Side-chain replacements in an antibody Fv against a bacteriocin immunity protein

The target is a bacteriocin immunity protein from Ligilactobacillus: MEEKITENEIVRESYNFILDSSITDNERKAFINFKNSLGVGTEFSSALLDLSGDLRQIAVKNISKHVGLTPNVSEFYQKIVNYGQIKLNWARGLASYGMLF

The starting Fv, numbered sequentially along its heavy (H:) and light (L:) chains: VH: EVQLVQSGAEVKKPGSSVKVSCKASGGSSSSIFISWVRQAPGQGLEWMGVILLQVGVTNYAQKFQGRVTITADESTSTAYMELSSLRSEDTAVYYCARRKKPEESNRSLAYWGQGTLVTVSS VL: NFMLTQPHSVSESPGKTVTISCTRSSGSFGSYGVQWYQQRPGSAPTTVIYDNSKRPSGVPDRFSGSIDSSSNSASLTISGLKTEDEADYYCQSYGSDGVTMVFGGGTKLTVL

The predicted pose of the binder on its target:
């Protein structure tokens, strides 16, 4: 069925994206912000929610330019959404708020 | 113009450590990725690791994990590679190399330092 | 982790075409891109192909690159060979983490 991604794996993959030459600067900034949040003691679920919101904003913002999320980032985004057991409301664009369905 | 200038050649004894510097200048980028690549005499290229200079995040090749440490000083735009527990087979030219800006979508190592010869002998 | 395998050497006459192969040992070769570097004696490498088939500014169009997904291999092709093309050539690719780089063992091109 699906594999359970762990908190440690989410952190490791996020840090690898910071070094990934193929992702965009906006995507990289989102992962750097995630790293910095964890570094100052932000609770993991809160930091992850902010990361998922940042990536969602990037995807929405770039639709008109046909840029979207980088494929590997898009795949990772799906994993972190599944991890949170989150019901997303894409029509609302709730990037920074923790109301997930 | 992008330029990478490395520290000078070194002669080391087995069991010691070496630290090579790489000063990056020219170009304007919020993301400076510095890789370290070595080449033993008559041998091929071998990737050692990478650092994002402004952030300090690193990744190391498995072969060098535990012996290599890559660091950076953002204020001087300088990256450092330290290799410990040196052996004679670590004799090589050590290069630093940099990618183009991420927005250019070029994942190759586009800019290379002049190389630093490290000789390990008793 | 994976390896990239290249022939040790290839040779061909001026004006002819040579192909240098690069085979990936594990996993699918195609997703992570292939870069090719030229290295002349005493010099640092320079990029001749990136992202499978793209040429940096200043690299002649007689240099071309391709990937064959059925054999999980990459090729550097140099047409109209010139004596200045005599050099070592390395392929390079990324691991599944998108960060780890691996170089092939290198191919010595001799132009006779």
């Amino acid at each position: 069925m699906e594999e359970k991604i762990t908190e440690n794996e989410i952190v490791r993959e996020s840090y690898n994206f910071i070094l990934d030459s193929s992702i965009t600067d906006n995507e990289r900034k989102a992962f750097i912000n995630f790293k910095n949040s964890l570094g100052v003691g932000t609770e993991f679920s809160s930091a992850l929610l902010d990361l998922s919101g940042d990536l969602r904003q990037i995807a929405v913002k770039n639709i008109s330019k046909h840029v979207g999320l980088t494929p590997n980032v898009s795949e990772f985004y799906q994993k972190i959404v599944n991890y949170g057991q989150i019901k997303l409301n894409w029509a609302r664009g709730l990037a920074s708020y923790g109301m997930l369905f | 113009e992008v330029q990478l200038v490395q520290s000078g050649a070194e002669v080391k004894k087995p069991g010691s450590s070496v630290k090579v510097s790489c000063k990056a200048s020219g170009g304007s980028s919020s993301s400076i990725f510095i890789s370290w690549v070595r080449q033993a005499p008559g041998q091929g290229l071998e990737w050692m690791g990478v650092i994002l200079l402004q952030v300090g995040v690193t990744n190391y090749a498995q072969k060098f994990q535990g012996r290599v440490t890559i660091t950076a000083d953002e204020s001087t735009s300088t990256a450092y590679m330290e290799l410990s527990s040196l052996r004679s087979e670590d004799t090589a030219v050590y290069y630093c190399a940099r990618r183009k800006k991420p927005e250019e979508s070029n994942r190759s190592l586009a800019y290379w330092g002049q190389g630093t010869l490290v000789t390990v002998s008793s | 982790n994976f390896m990239l395998t290249q022939p040790h050497s290839v040779s061909e006459s001026p004006g002819k075409t040579v192909t240098i192969s690069c085979t990936r040992s594990s996993g699918s070769f195609g997703s992570y891109g292939v870069q090719w570097y030229q290295q002349r004696p005493g010099s640092a490498p320079t990029t001749v192909i990136y992202d499978n088939s793209k040429r940096p500014s200043g690299v002649p169009d007689r240099f071309s690159g391709s990937i064959d997904s059925s054999s999980n291999s990459a090729s550097l092709t140099i047409s109209g060979l010139k004596t200045e093309d005599e050099a070592d050539y390395y392929c390079q690719s990324y691991g599944s983490d998108g960060v780890t780089m691996v170089f092939g063992g290198g191919t010595k091109l001799t132009v006779l």

All structures and binding effects here are computed predictions, and experiments might show something different.

1. H:V55Q replaces a CDR-H2 valine that rests against target I32 (target residues carry no prefix). Predicted binding after the replacement is weaker, so the starting design remains the baseline. The glutamine cannot be placed reliably, but a polar amide is plausibly a poorer neighbor for isoleucine than a compact hydrocarbon is.

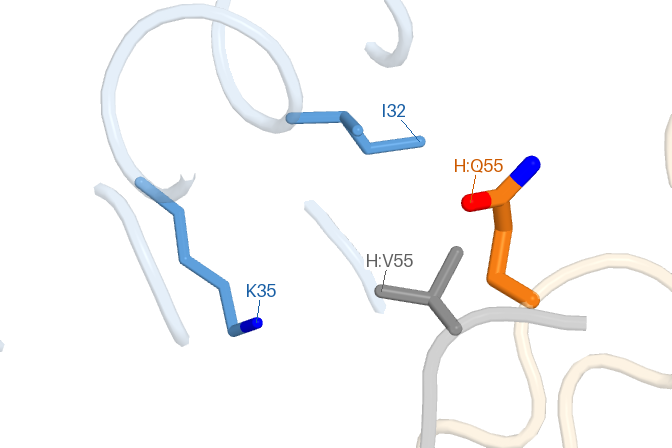
H:V55Q beside target I32 and K35, with the old side chain gray, the new one orange and target residues blue. These views use one predicted model apiece and draw its polar contacts as dashes; the discussion ignores those that don't recur across predictions.

2. H:F33L in CDR-H1 is paired with H:V57D in CDR-H2. The phenylalanine contacts target L19 and R28, and the valine contacts I18, L19 and K35. The pair probably improves binding, according to the prediction, and becomes the baseline. H:L33 meets L19 and S21, while H:D57 stays against I18 and L19 and forms a salt bridge with K35. Nearby, R28 gains a hydrogen bond from H:S31 and contact with H:L52, H:P102 reaches S22, and H:E103 no longer sits near the like charge of D25. The smaller leucine may let the loops settle differently, though neither replacement is tested alone here.

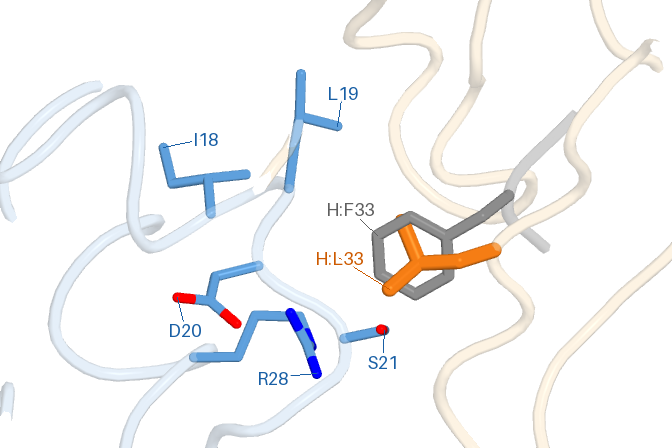
H:F33L with target I18, L19, D20, S21 and R28.

3. H:L52F puts an aromatic ring in place of a CDR-H2 leucine lying against target R28. For this variant, the modelled interface binds far worse, and the leucine stays. No dependable geometry emerges, so crowding by the larger, rigid ring is only a possible cause.

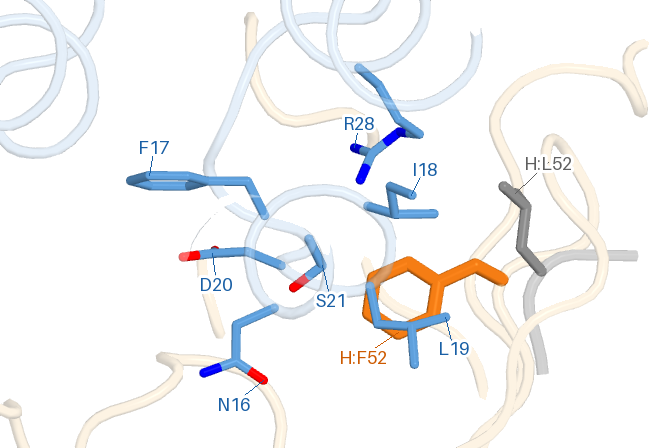
H:L52F laid onto the earlier design's pose, with target N16 through S21 and R28.

4. H:S31N accompanies H:D57V. The CDR-H1 serine hydrogen-bonds to target D25 and R28, and the aspartate touches I18 and L19 while pairing with K35. For the binder carrying both, predicted association is strongly disfavored relative to the baseline, and the pair is dropped. Neither new side chain has a trustworthy placement. The salt bridge is necessarily lost and the serine's hydrogen bonds may be disturbed, but this variant cannot separate the two effects.

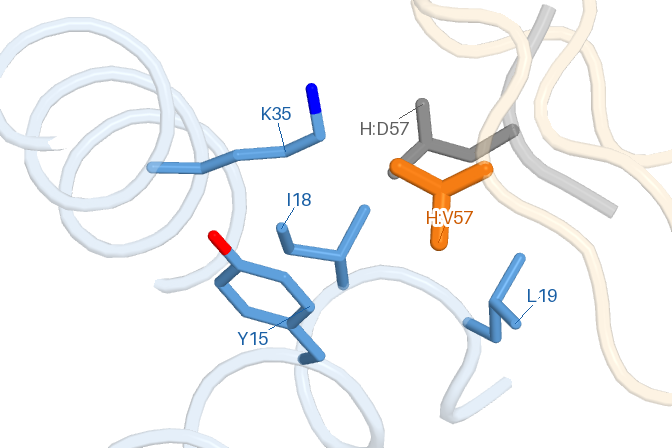
H:D57V with target Y15, I18, L19 and K35.

5. H:L52M exchanges the leucine against target R28 for an unbranched, flexible side chain. As I read the prediction, it is a large loss for binding, and the baseline stands. The methionine's position is uncertain. Since phenylalanine also fares badly, the site seems to depend on leucine's shape as well as its hydrophobicity.

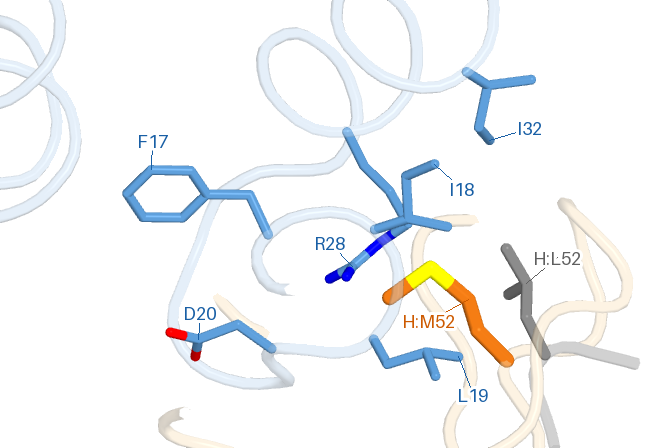
H:L52M laid onto the earlier design's pose, with target F17 through D20, R28 and I32.

6. H:S31K comes with L:Y94S in CDR-L3. The serine hydrogen-bonds to target D25 and R28, whereas the tyrosine only grazes S21. For this pair, computed binding is much lower, and neither is kept. The new contacts cannot be assigned with confidence. Lysine might be repelled by R28, or removing the tyrosine ring might deprive the light-chain loop of support.

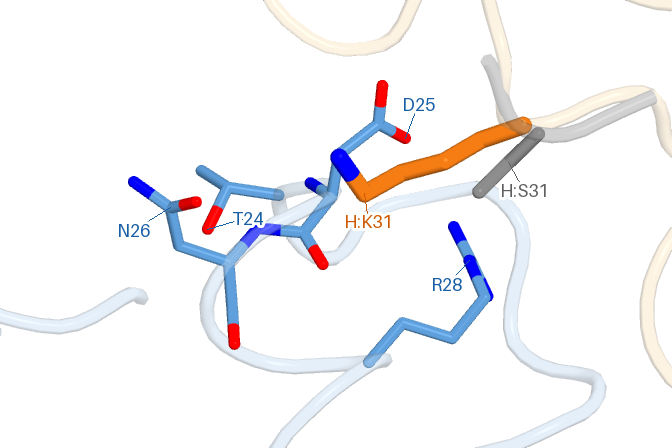
H:S31K laid onto the earlier design's pose, with target T24, D25, N26 and R28.

7. H:L53I alters a CDR-H2 residue with no lasting target contact, and L:G98N adds a side chain to a CDR-L3 glycine that brushes target D20. Predicted binding after these replacements is stronger, and both enter the baseline. H:I53 still makes no consistent contact, but L:N98 lies against D20 and makes hydrogen bonds with S21, including one from backbone to backbone. Elsewhere H:P102 gains contact with D25, while H:S30 loses its hydrogen bond to D25, H:L33 leaves S21 and H:L52 eases off R28. Like charges also approach, H:R99 near R28 and H:E103 near D25. The new bonds to the target loop plausibly outweigh these costs, although an indirect contribution from H:I53 cannot be excluded.

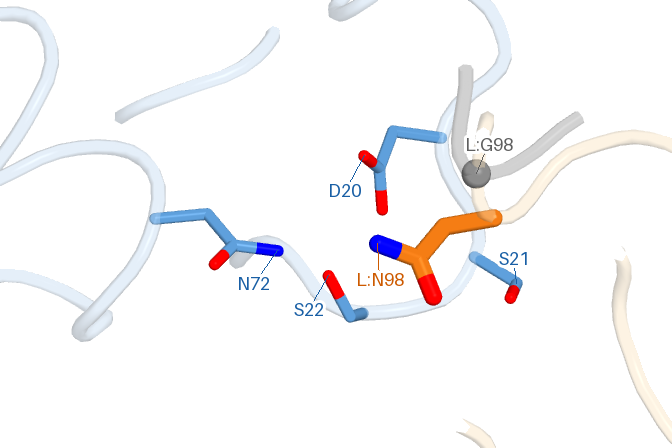
L:G98N with target D20, S21, S22 and N72.

8. H:L52I is combined with H:R107K in CDR-H3. The leucine now lightly touches target I18, L19, R28 and I32, and the arginine hydrogen-bonds to S21 and leans on S22. The pair is expected to impair binding severely and is set aside. Neither residue can be located with confidence. Both changes look conservative, yet isoleucine moves the branch toward the backbone and lysine lacks arginine's broad array of hydrogen-bond donors, so either could matter.

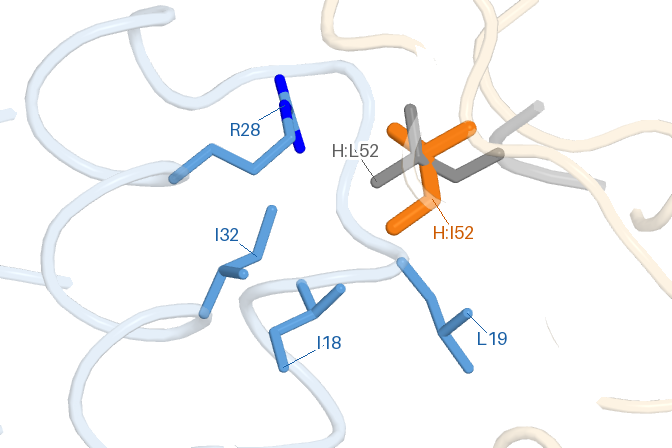
H:L52I with target I18, L19, R28 and I32.

9. H:L33Q replaces the leucine in contact with target L19. The interface of this variant is predicted to bind far worse, so leucine is retained. There is no reliable structure for the glutamine. A likely explanation is that an amide gives up water to approach L19 and receives no hydrogen bond from that side chain in return.

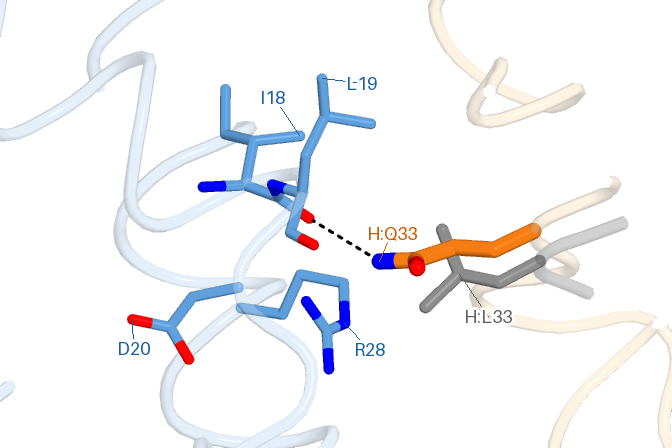
H:L33Q with target I18, L19, D20 and R28.

10. H:S31E places an acid where serine hydrogen-bonds to target D25 and R28. For this binder, modelled association is disfavored relative to the baseline, which is unchanged. Glutamate lies against R28 but keeps neither hydrogen bond and forms no salt bridge. Its charge probably goes uncompensated, and nearby D25 may make it less welcome still.

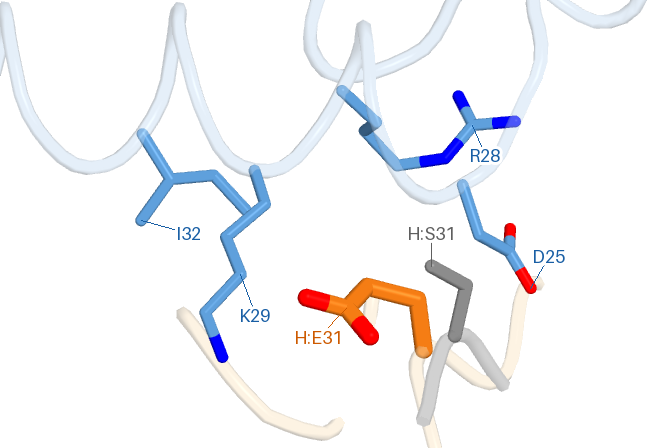
H:S31E with target D25, R28, K29 and I32.

11. H:D57V, this time alone, removes the aspartate that touches target I18 and L19 and forms a salt bridge with K35. On my reading, the replacement is a predicted gain for binding, and it joins the baseline. Valine contacts all three residues, H:L52 closes on I32, and H:R107 loses contact with S22. Two aliphatic side chains and the hydrocarbon stem of a lysine apparently suit valine better than a charged group. In hindsight, this points to H:F33L for the gain in variant 2 and H:S31N for the loss in variant 4, although the backgrounds differ.

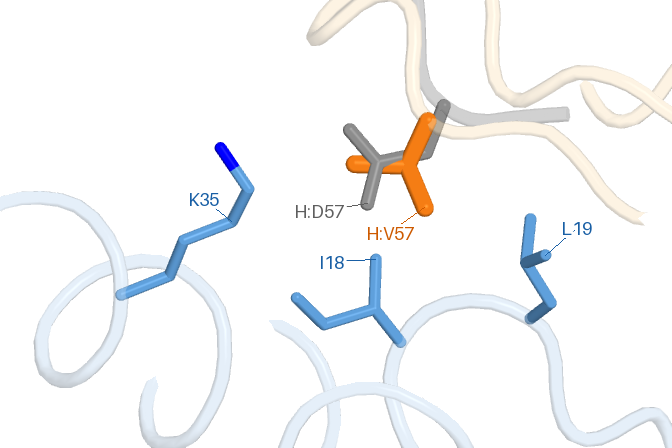
H:D57V with target I18, L19 and K35.

12. H:N59F enlarges an asparagine at the end of CDR-H2 that only skims target L19. For this replacement, predicted binding is much lower, and it is not kept. Phenylalanine touches L19 just as faintly, so the contacts do not explain the result.

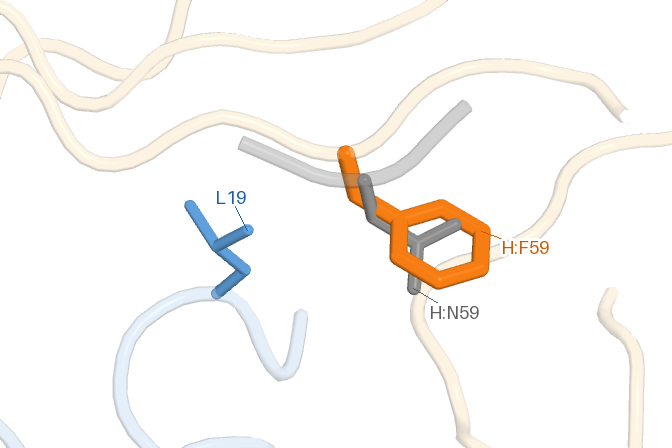
H:N59F beside target L19.

13. H:T58V and H:R107S change a CDR-H2 threonine at the fringe of target L19 and the arginine hydrogen-bonded to S21. Computed binding after the pair is far weaker, and the baseline holds. H:V58 remains marginal, and H:S107 scarcely reaches S21, losing the hydrogen bond. H:L52 gains contact with I18 while H:V55 loses I32. The shortened side chain at H:107 is a reasonable suspect, but so is the shift in CDR-H2.

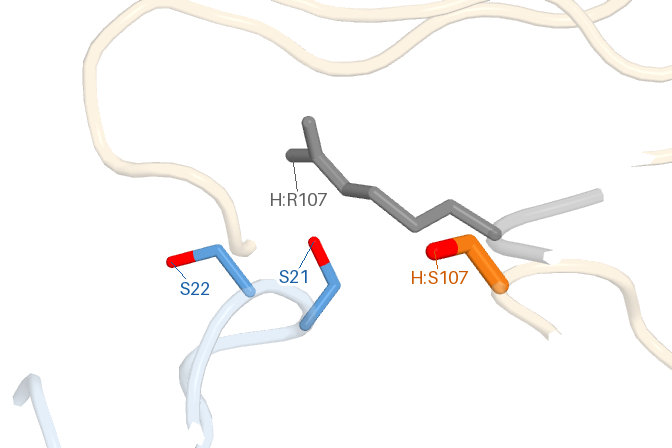
H:R107S with target S21 and S22.

14. H:S30D changes a CDR-H1 serine in slight contact with target D25, and H:R107K replaces the arginine bonded to S21. The prediction is that the pair impairs binding, and neither is carried forward. H:D30 presses against the like charge of D25, and H:K107 has no persistent target contact. H:L52 shifts from I32 to R28, H:P102 shifts from D25 to I23, and H:R99 is no longer close to R28. Repulsion between the acids and the missing hydrogen bond could each contribute.

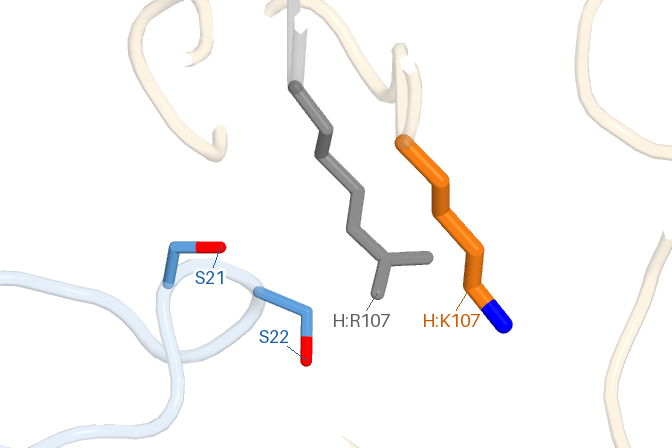
H:R107K with target S21 and S22.

15. H:S31L replaces the serine, which in this baseline hydrogen-bonds only to target D25. For this variant, the interface is predicted to bind better, and it becomes the baseline. Leucine spreads across D25, R28, K29 and I32, and H:E103 is no longer close to D25. Charged residues have hydrocarbon stems, and covering these together with I32 seems worth more than the serine's hydrogen bond. That would also fit the poor showing of glutamate here, and of the paired variants containing asparagine or lysine.

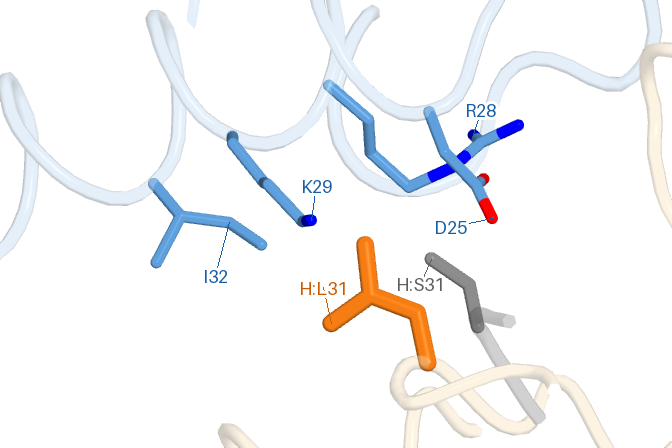
H:S31L with target D25, R28, K29 and I32.

Variant 15 is the best design overall, with a confidently modelled interface and predicted binding far better than the start. It carries H:S31L, H:F33L, H:L53I and L:G98N, with H:57 back at its starting valine.

Its sequence is: VH: EVQLVQSGAEVKKPGSSVKVSCKASGGSSSLILISWVRQAPGQGLEWMGVILIQVGVTNYAQKFQGRVTITADESTSTAYMELSSLRSEDTAVYYCARRKKPEESNRSLAYWGQGTLVTVSS VL: NFMLTQPHSVSESPGKTVTISCTRSSGSFGSYGVQWYQQRPGSAPTTVIYDNSKRPSGVPDRFSGSIDSSSNSASLTISGLKTEDEADYYCQSYGSDNVTMVFGGGTKLTVL

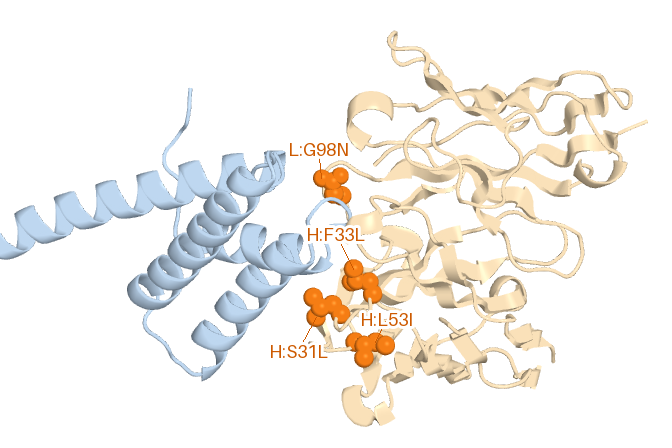
The whole final complex, with the target pale blue, the binder pale orange and side chains that differ from the start as orange spheres.

Against this target's helices, the predictions favor aliphatic side chains of modest size. H:L31 covers the face running from target D25 to I32, H:L52 and H:V55 meet I32, and H:V57 spans I18, L19 and K35. H:L33 and L:V99 also gather around L19. The target loop around S21 favors hydrogen-bonding partners, supplied by L:N98, H:R99 and H:R107, with L:Y94 alongside. H:S29 and L:D97 add hydrogen bonds to D25 and N16, respectively.

The predictions disfavor glutamine at H:33 or H:55, phenylalanine or methionine at H:52, and phenylalanine at H:59. Every variant lacking H:R107 also fares worse, though each carries a second replacement. Acids near D25 appear unwelcome, and a nearby positive charge is not reason enough to add one: at both H:31 and H:57, a fitting hydrocarbon side chain is predicted to bind better than an acid, even where the acid forms a salt bridge.